# A helical minibinder against a BACON domain-containing protein

The target is a BACON domain-containing protein from a Rikenellaceae bacterium: MLASCYVEGPITLEKHFIEVDYNAQEVILKADEEILNFTYVSTESDADSIKQEYSSQTARIIENDWFKLILNRNNPYCVYVSLKENLSDKDRKLTVKVMRTIRNDYALIVQKREPVPRK

The starting binder has 72 residues: MTLKEGKKIIDKMSAKQLIFVIFFLDYMIEEVKAKGKNKGYLNFPRQLIYYAFDRLFEKPKDKKEFEKITNQ

Backbone model:
Amino acid sequence: MLASCYVEGPITLEKHFIEVDYNAQEVILKADEEILNFTYVSTESDADSIKQEYSSQTARIIENDWFKLILNRNNPYCVYVSLKENLSDKDRKLTVKVMRTIRNDYALIVQKREPVPRK
Amino acid sequence: MTLKEGKKIIDKMSAKQLIFVIFFLDYMIEEVKAKGKNKGYLNFPRQLIYYAFDRLFEKPKDKKEFEKITNQ
């Protein structure tokens, strides 16, 4: 046991802040290590209740009214973030936390509101 | 031991036992990876870690215990 000087390195997301427009789109959170689990925190003003949270041998999924988070366990370096179109009058915020056992990292995603047309 | 049998064992574990299993299996996998061997049969222990995490995080009190023990 002590003959192995192995120490778990940190897990790091490629980006920690991602701002996107109001359109429905996919954002990819890429880590430099295998993601064992993930959670989310949302504090924006829109209604935010979980519709689905499940896990299988191939995927872990968390979904609400405006986002869907997918970890593909066959390629567990990415969390895919699907965003529905933001037709509200407010920007929407989502923090995703990716995890090893002790080590973790997180990213803040902001989806801008629909722009108001100029007159 | 099959994955089905492993899951049955995990289903009976307390939060502290789940945390230990997660740490132990991750340590073993990381040792194998550190020796430069990245073999597909590591999928079995990975699947047990995923399943253990899912069971642990189903209950808010168990999730909080994990966060306390791991100082998160």

The site spans several target strands and their neighbouring loops. Binder helix 2 lies against the loop carrying target R100, T101 and I102. Helix 3 covers target L36, N37, T39 and M99, with polar contacts to E34, S55, Q57, R60 and R73. Helix 4 also reaches target M99, and the binder's last residue meets target K97.

All structures and binding effects here are computed, and none has been measured. Each variant is built on the reference, meaning the best design so far, and compared with it.

## 1. K33→D

K33→D is predicted to make the binder far weaker than the reference, and the variant is dropped. Binder K33, on helix 2, only grazes target E33 and E34. With aspartate there, no reliable complex emerges. The likely trouble is electrostatic, since a positive charge beside two glutamates becomes a negative one.

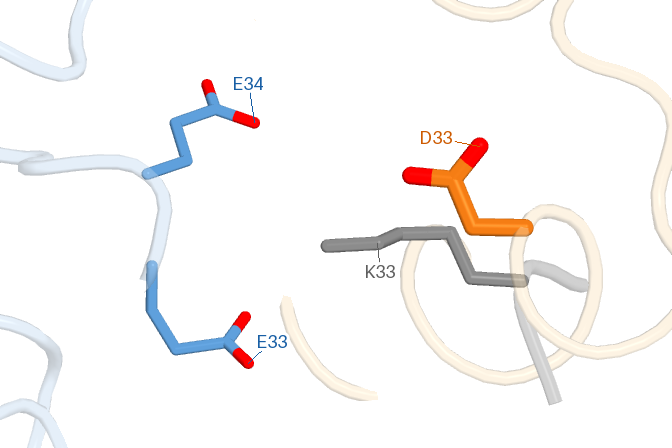
K33→D near target E33 and E34, with the old side chain in gray, the new one in orange and target residues in blue. These views use one predicted model apiece and draw its polar contacts as dashes; some don't hold up in repeat predictions, and the text doesn't count them.

## 2. F23→L

When F23→L goes into helix 2, predicted affinity falls, so the reference stands. Leucine rests on target T101 and I102 just as phenylalanine does. Elsewhere, binder D26 gains a hydrogen bond to target T101 and binder T70 meets target I102, but binder F53 leaves target L36 and binder D54 loses its salt bridge to target R73. The cost may lie in these helix 3 losses.

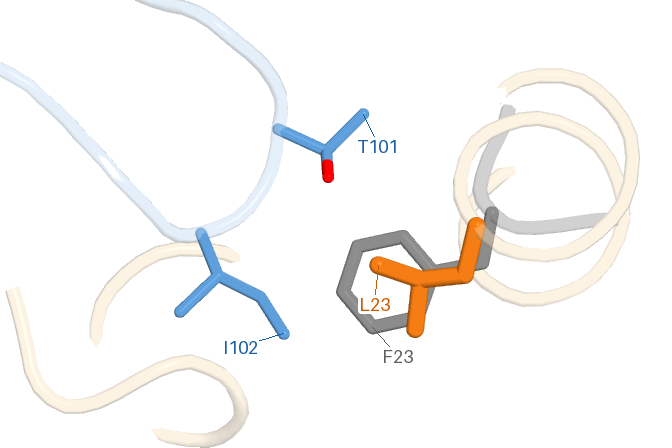
F23→L with target T101 and I102.

## 3. Y50→W

Y50→W is expected to be detrimental to binding and is not kept. The tyrosine, on helix 3, lies against target L36 and R73. Tryptophan keeps R73 but trades L36 for Q57, while binder Q47 loses its hydrogen bond to the target Q57 backbone. The larger ring seems to sit differently, at its neighbour's expense.

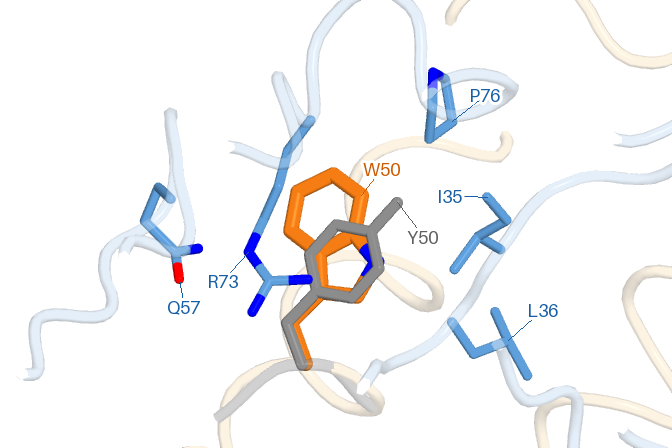
Y50→W among target L36, Q57 and R73.

## 4. F66→M

With F66→M, modelled binding weakens sharply, and phenylalanine stays. Binder F66, on helix 4, leans on target M99, whereas the variant has no dependable placement on the target. A flexible methionine may be a poor substitute for a rigid ring, either against M99 or in bracing the binder's own helices.

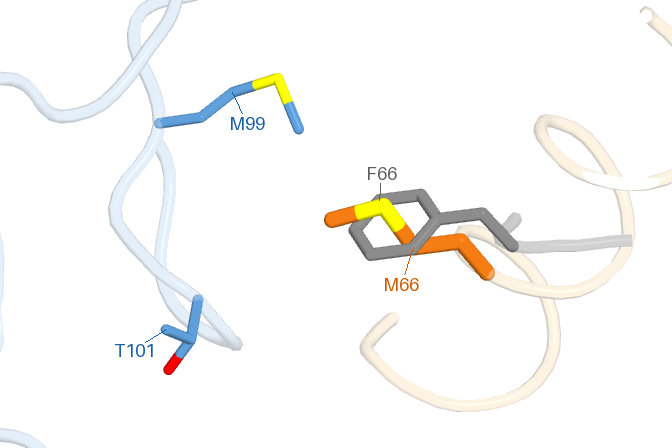
F66→M beside target M99 and T101.

## 5. Y27→N/E31→T/A34→I

With Y27→N/E31→T/A34→I on helix 2, the binder is predicted to bind less well, and the set is discarded. Binder N27 settles against target Y6, which the tyrosine only brushes. Binder T31 now skims Y6, and binder position 34 stays out of contact. Binder L3 loses its hold on target Q57. All three new residues favor a helix less than the old ones, which could matter, but none can be singled out.

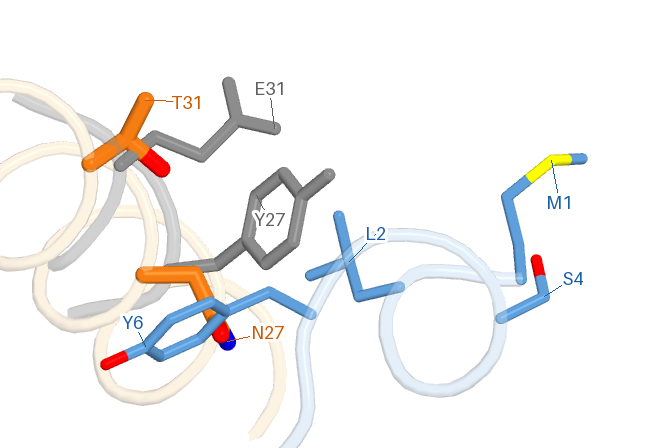
Y27→N and E31→T near target L2, S4 and Y6.

## 6. Q72→E

The Q72→E variant is set aside, as it is predicted to bind worse. The binder's terminal glutamine hydrogen-bonds to target K97 and the T101 backbone. Glutamate might have paired with that lysine, but it loses both bonds and merely grazes target N104. The salt bridge from binder D54 to target R73 also goes. This spot probably needs an amide, which can donate hydrogen bonds as well as accept them.

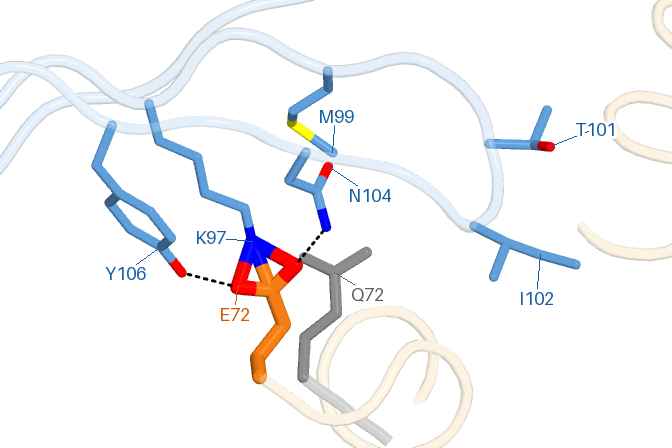
Q72→E among target K97, T101 and N104.

## 7. Q47→Y

In predicted binding, Q47→Y leaves the binder inferior to the reference, which is retained. From helix 3, the glutamine lies along target Q57 and hydrogen-bonds to its backbone. Tyrosine touches target S56 and Q57 but forms no such bond, and binder I49 comes off target L36. A stiff ring apparently cannot reach the backbone as a flexible polar chain can.

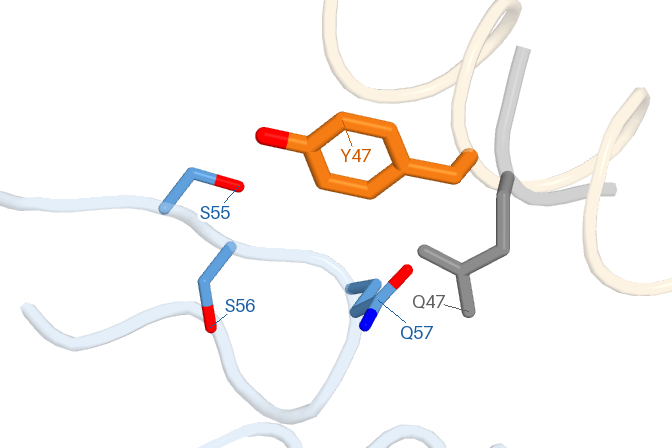
Q47→Y beside target S55, S56 and Q57.

## 8. T70→L

Put T70→L into helix 4 and computed affinity drops steeply, so threonine remains. It sits just at the edge of target T101 and I102, and the leucine variant finds no convincing binding mode. So light a contact does not explain the loss, though there may be too little room for a longer side chain.

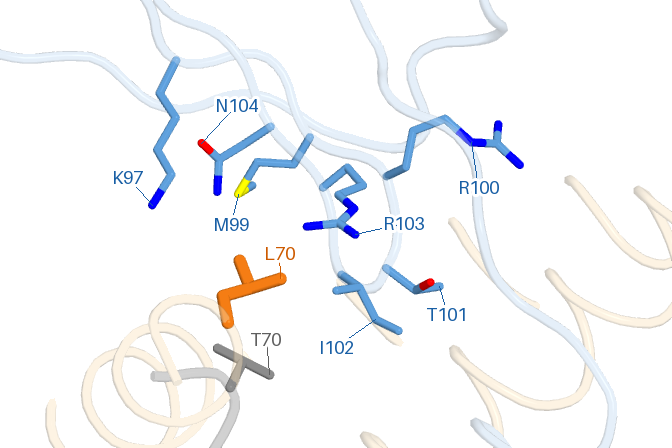
T70→L beside the target segment from K97 to N104.

## 9. E31→L

E31→L is expected to be neutral for binding, and the reference is unchanged. Neither residue at this helix 2 position makes lasting contact with the target, which fits its indifference to trading a charge for a hydrocarbon.

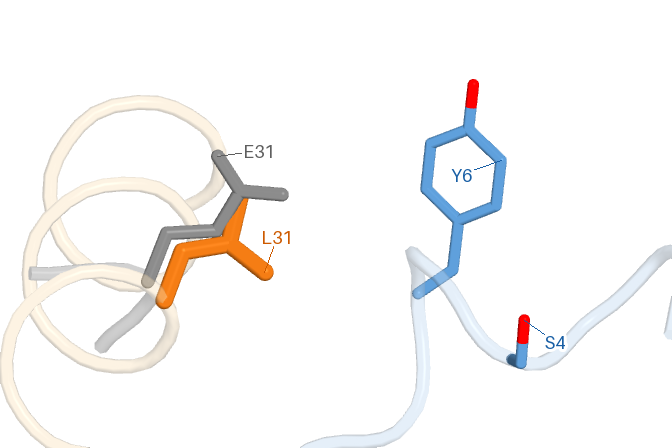
E31→L with target S4 and Y6.

## 10. Q47→R

With Q47→R, predicted binding holds steady, and the replacement is not adopted. Unlike tyrosine, arginine preserves both the packing on target Q57 and the bond to its backbone. It adds a hydrogen bond to target N74, and binder K7 meets Q57, but binder D54 loses its bond to target S55. Gains and loss may cancel, and the backbone bond looks like the feature worth keeping.

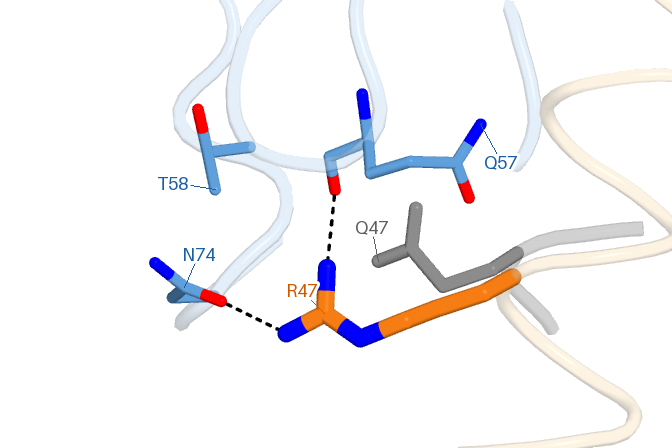
Q47→R with target Q57, T58 and N74.

## 11. D26→E/Y51→H/R55→K

With D26→E/Y51→H/R55→K in place, the binder is predicted to bind better, and this becomes the reference. On helix 2, binder E26 keeps the aspartate's salt bridge to target R100 and its packing on T101, and in this model it avoids the close approach to the negative target E8. Binder positions 51 and 55, on helix 3, make no steady target contact before or after. Binder K63 gains target T39, while binder D54 loses its bond to target S55 and binder F66 leaves target M99. The longer acid is a tempting explanation, but the three replacements are not tested separately.

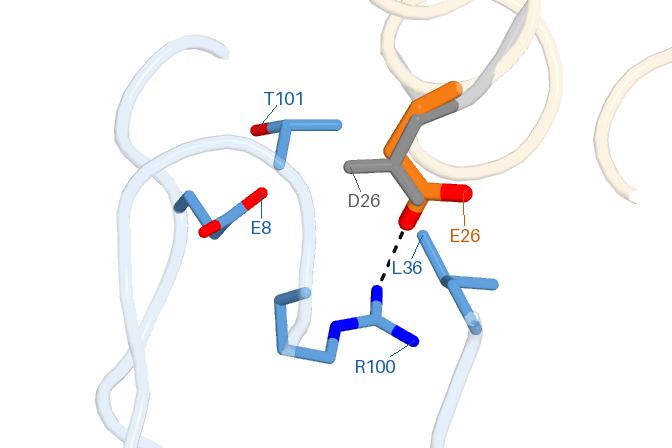
D26→E among target E8, L36, R100 and T101.

## 12. E65→L

The E65→L variant brings no predicted gain or loss and is not carried forward. This helix 4 position stays clear of the target with either side chain, so the interface has little reason to respond.

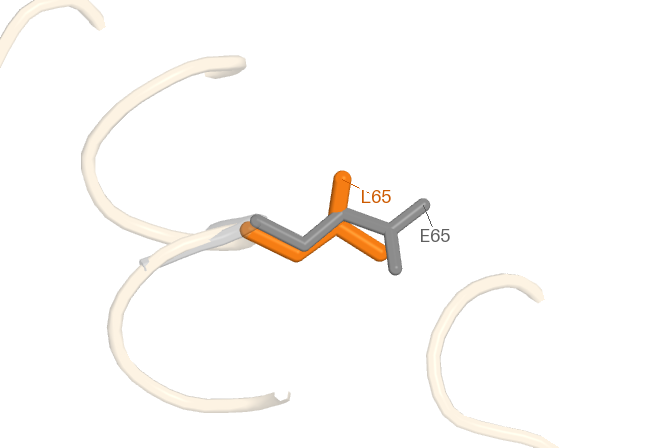
E65→L, with no target residue close enough to be drawn.

## 13. F23→A

In modelled binding, F23→A makes the binder superior to the reference, which it replaces. Alanine gives up the ring's packing on target T101 and I102, and only brushes L2 and T101. Binder I22 now lies against target T101, while binder E26 exchanges its packing on T101 for packing on R100 and a hydrogen bond to the T101 backbone. Removing bulk seems to let these neighbours engage the loop. Leucine, tried on the earlier reference, still occupies that space, which may be why it offers no such benefit.

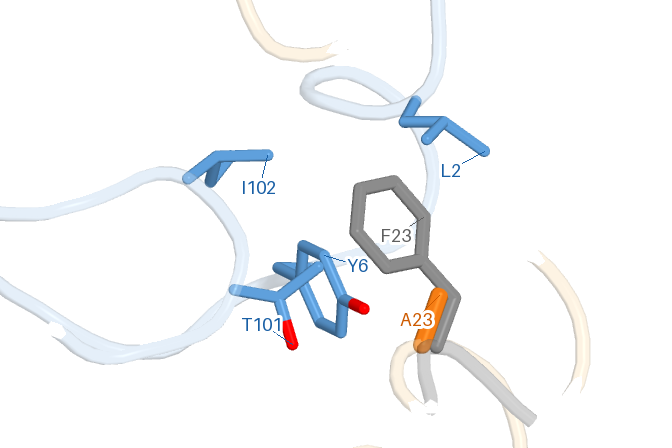
F23→A with target L2, Y6, T101 and I102.

## 14. E30→R

When E30→R goes into helix 2, expected affinity falls a long way, and the variant is rejected. The glutamate forms a salt bridge with target R100, whereas arginine lies against target Y6. Binder E26 also loses its packing on target L36 and its hydrogen bonds to T101. A positive charge facing R100 probably unsettles the whole arrangement around this loop.

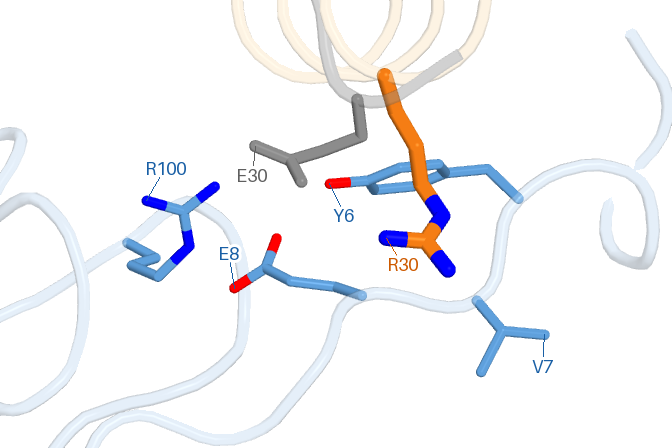
E30→R among target Y6, E8 and R100.

## 15. E30→D

E30→D is predicted to be beneficial for binding and enters the reference. Aspartate makes the same salt bridge to target R100 as glutamate, so the contacts do not explain the gain. The shorter side chain may hold the needed charge with less freedom to lose on binding.

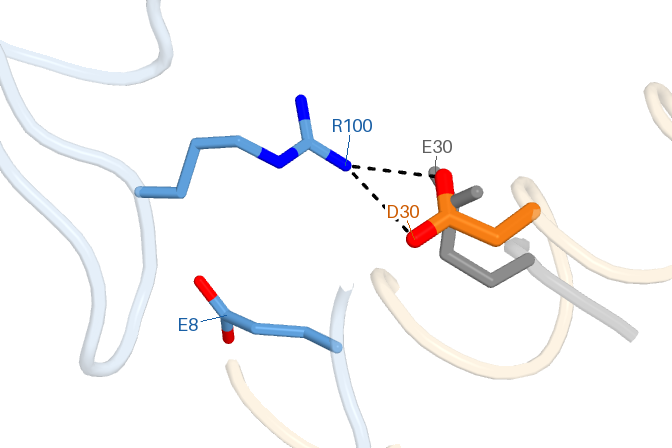
E30→D with target E8 and R100.

## 16. R46→E/Y50→W/F53→Y

With R46→E/Y50→W/F53→Y, modelled binding weakens greatly, and the reference stays. In the reference, binder R46 forms a salt bridge with target E34, binder Y50 lies on target R73, and binder F53 covers target L36 and N37. The variant cannot be placed with confidence. It sets an acid against an acid, repeats a tryptophan that is unfavorable alone in variant 3, and brings a hydroxyl near a leucine. Any of these helix 3 changes could contribute.

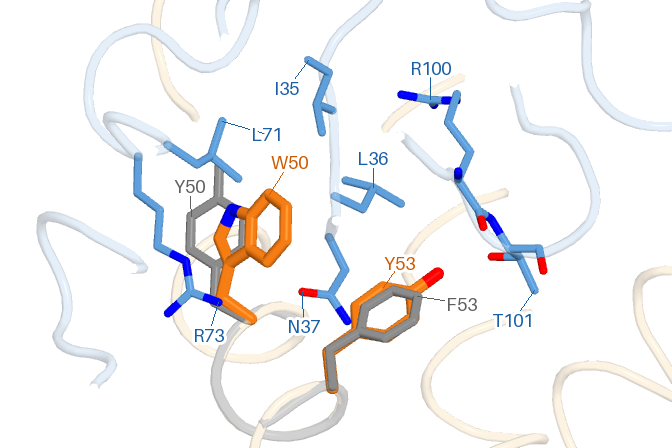
Y50→W and F53→Y, laid onto the reference pose, with target L36, N37 and R73.

## 17. I22→N/E26→V/K63→L

With I22→N/E26→V/K63→L, the binder is expected to bind far worse, and none of the replacements is kept. In the reference, binder I22 rests on target T101, and binder K63 on helix 4 just reaches target T39. Binder E26 pairs with target R100, hydrogen-bonds to T101 and lies against L36 and E8, despite sharing the latter's charge. The variant yields no trustworthy complex. Valine can make none of the glutamate's polar bonds, so it is the natural suspect, though its effect is not isolated.

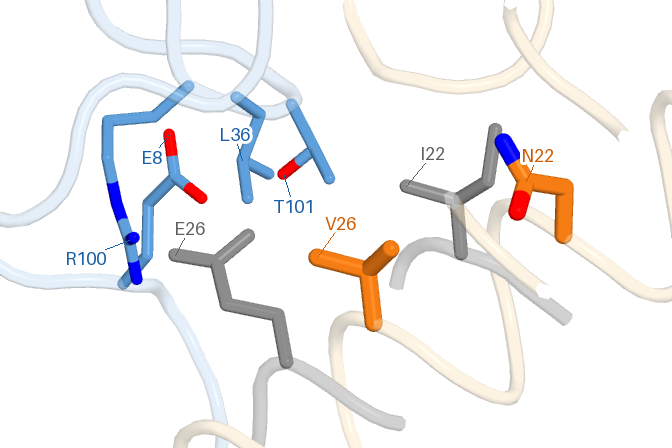
E26→V and I22→N among target E8, L36, R100 and T101.

## The resulting design

The best design overall is variant 15: MTLKEGKKIIDKMSAKQLIFVIAFLEYMIDEVKAKGKNKGYLNFPRQLIYHAFDKLFEKPKDKKEFEKITNQ

It carries F23→A/D26→E/E30→D/Y51→H/R55→K. It is predicted to bind far better than the starting design, with a confidently modelled interface.

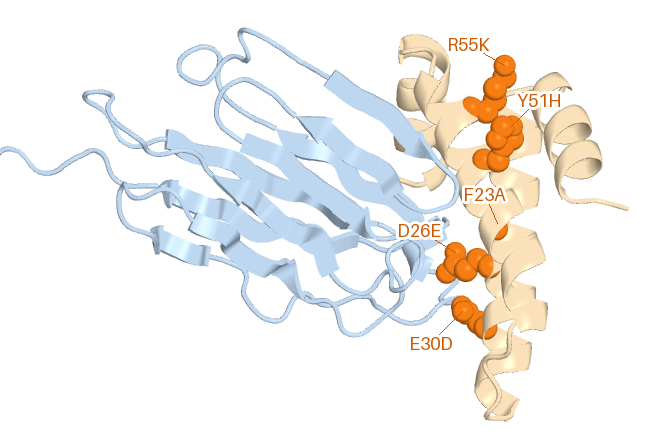
The final complex, with the target in pale blue, the binder in pale orange and side chains that differ from the start as orange spheres.

## What this target wants

The predictions favor acids facing target R100: glutamate at binder position 26, which also bonds to target T101, and aspartate at 30. They favor alanine at 23, apparently leaving room for binder I22 and E26 to meet that loop. Positive charge suits binder positions 33 and 46, which both pair with target E34 in the final model.

Binder I49, F53, F57 and F66 supply the hydrophobic cover over target L36, N37, T39 and M99. Binder Y50 lies on target R73, and binder D54 pairs with target R60 and R73, although D54 is never varied. Binder position 47 suits a flexible hydrogen-bond donor, glutamine or arginine, for the target Q57 backbone. Position 72 prefers glutamine to glutamate for bonding around target K97, T101 and N104.

The predictions argue against reversing the charge at binder position 30 or 33, enlarging Y50 or T70, placing tyrosine at 47, and exchanging the ring at 66 for methionine. Even a lightly touching residue can be sensitive, whereas binder positions 31 and 65, clear of the target, accept leucine with no predicted gain or loss.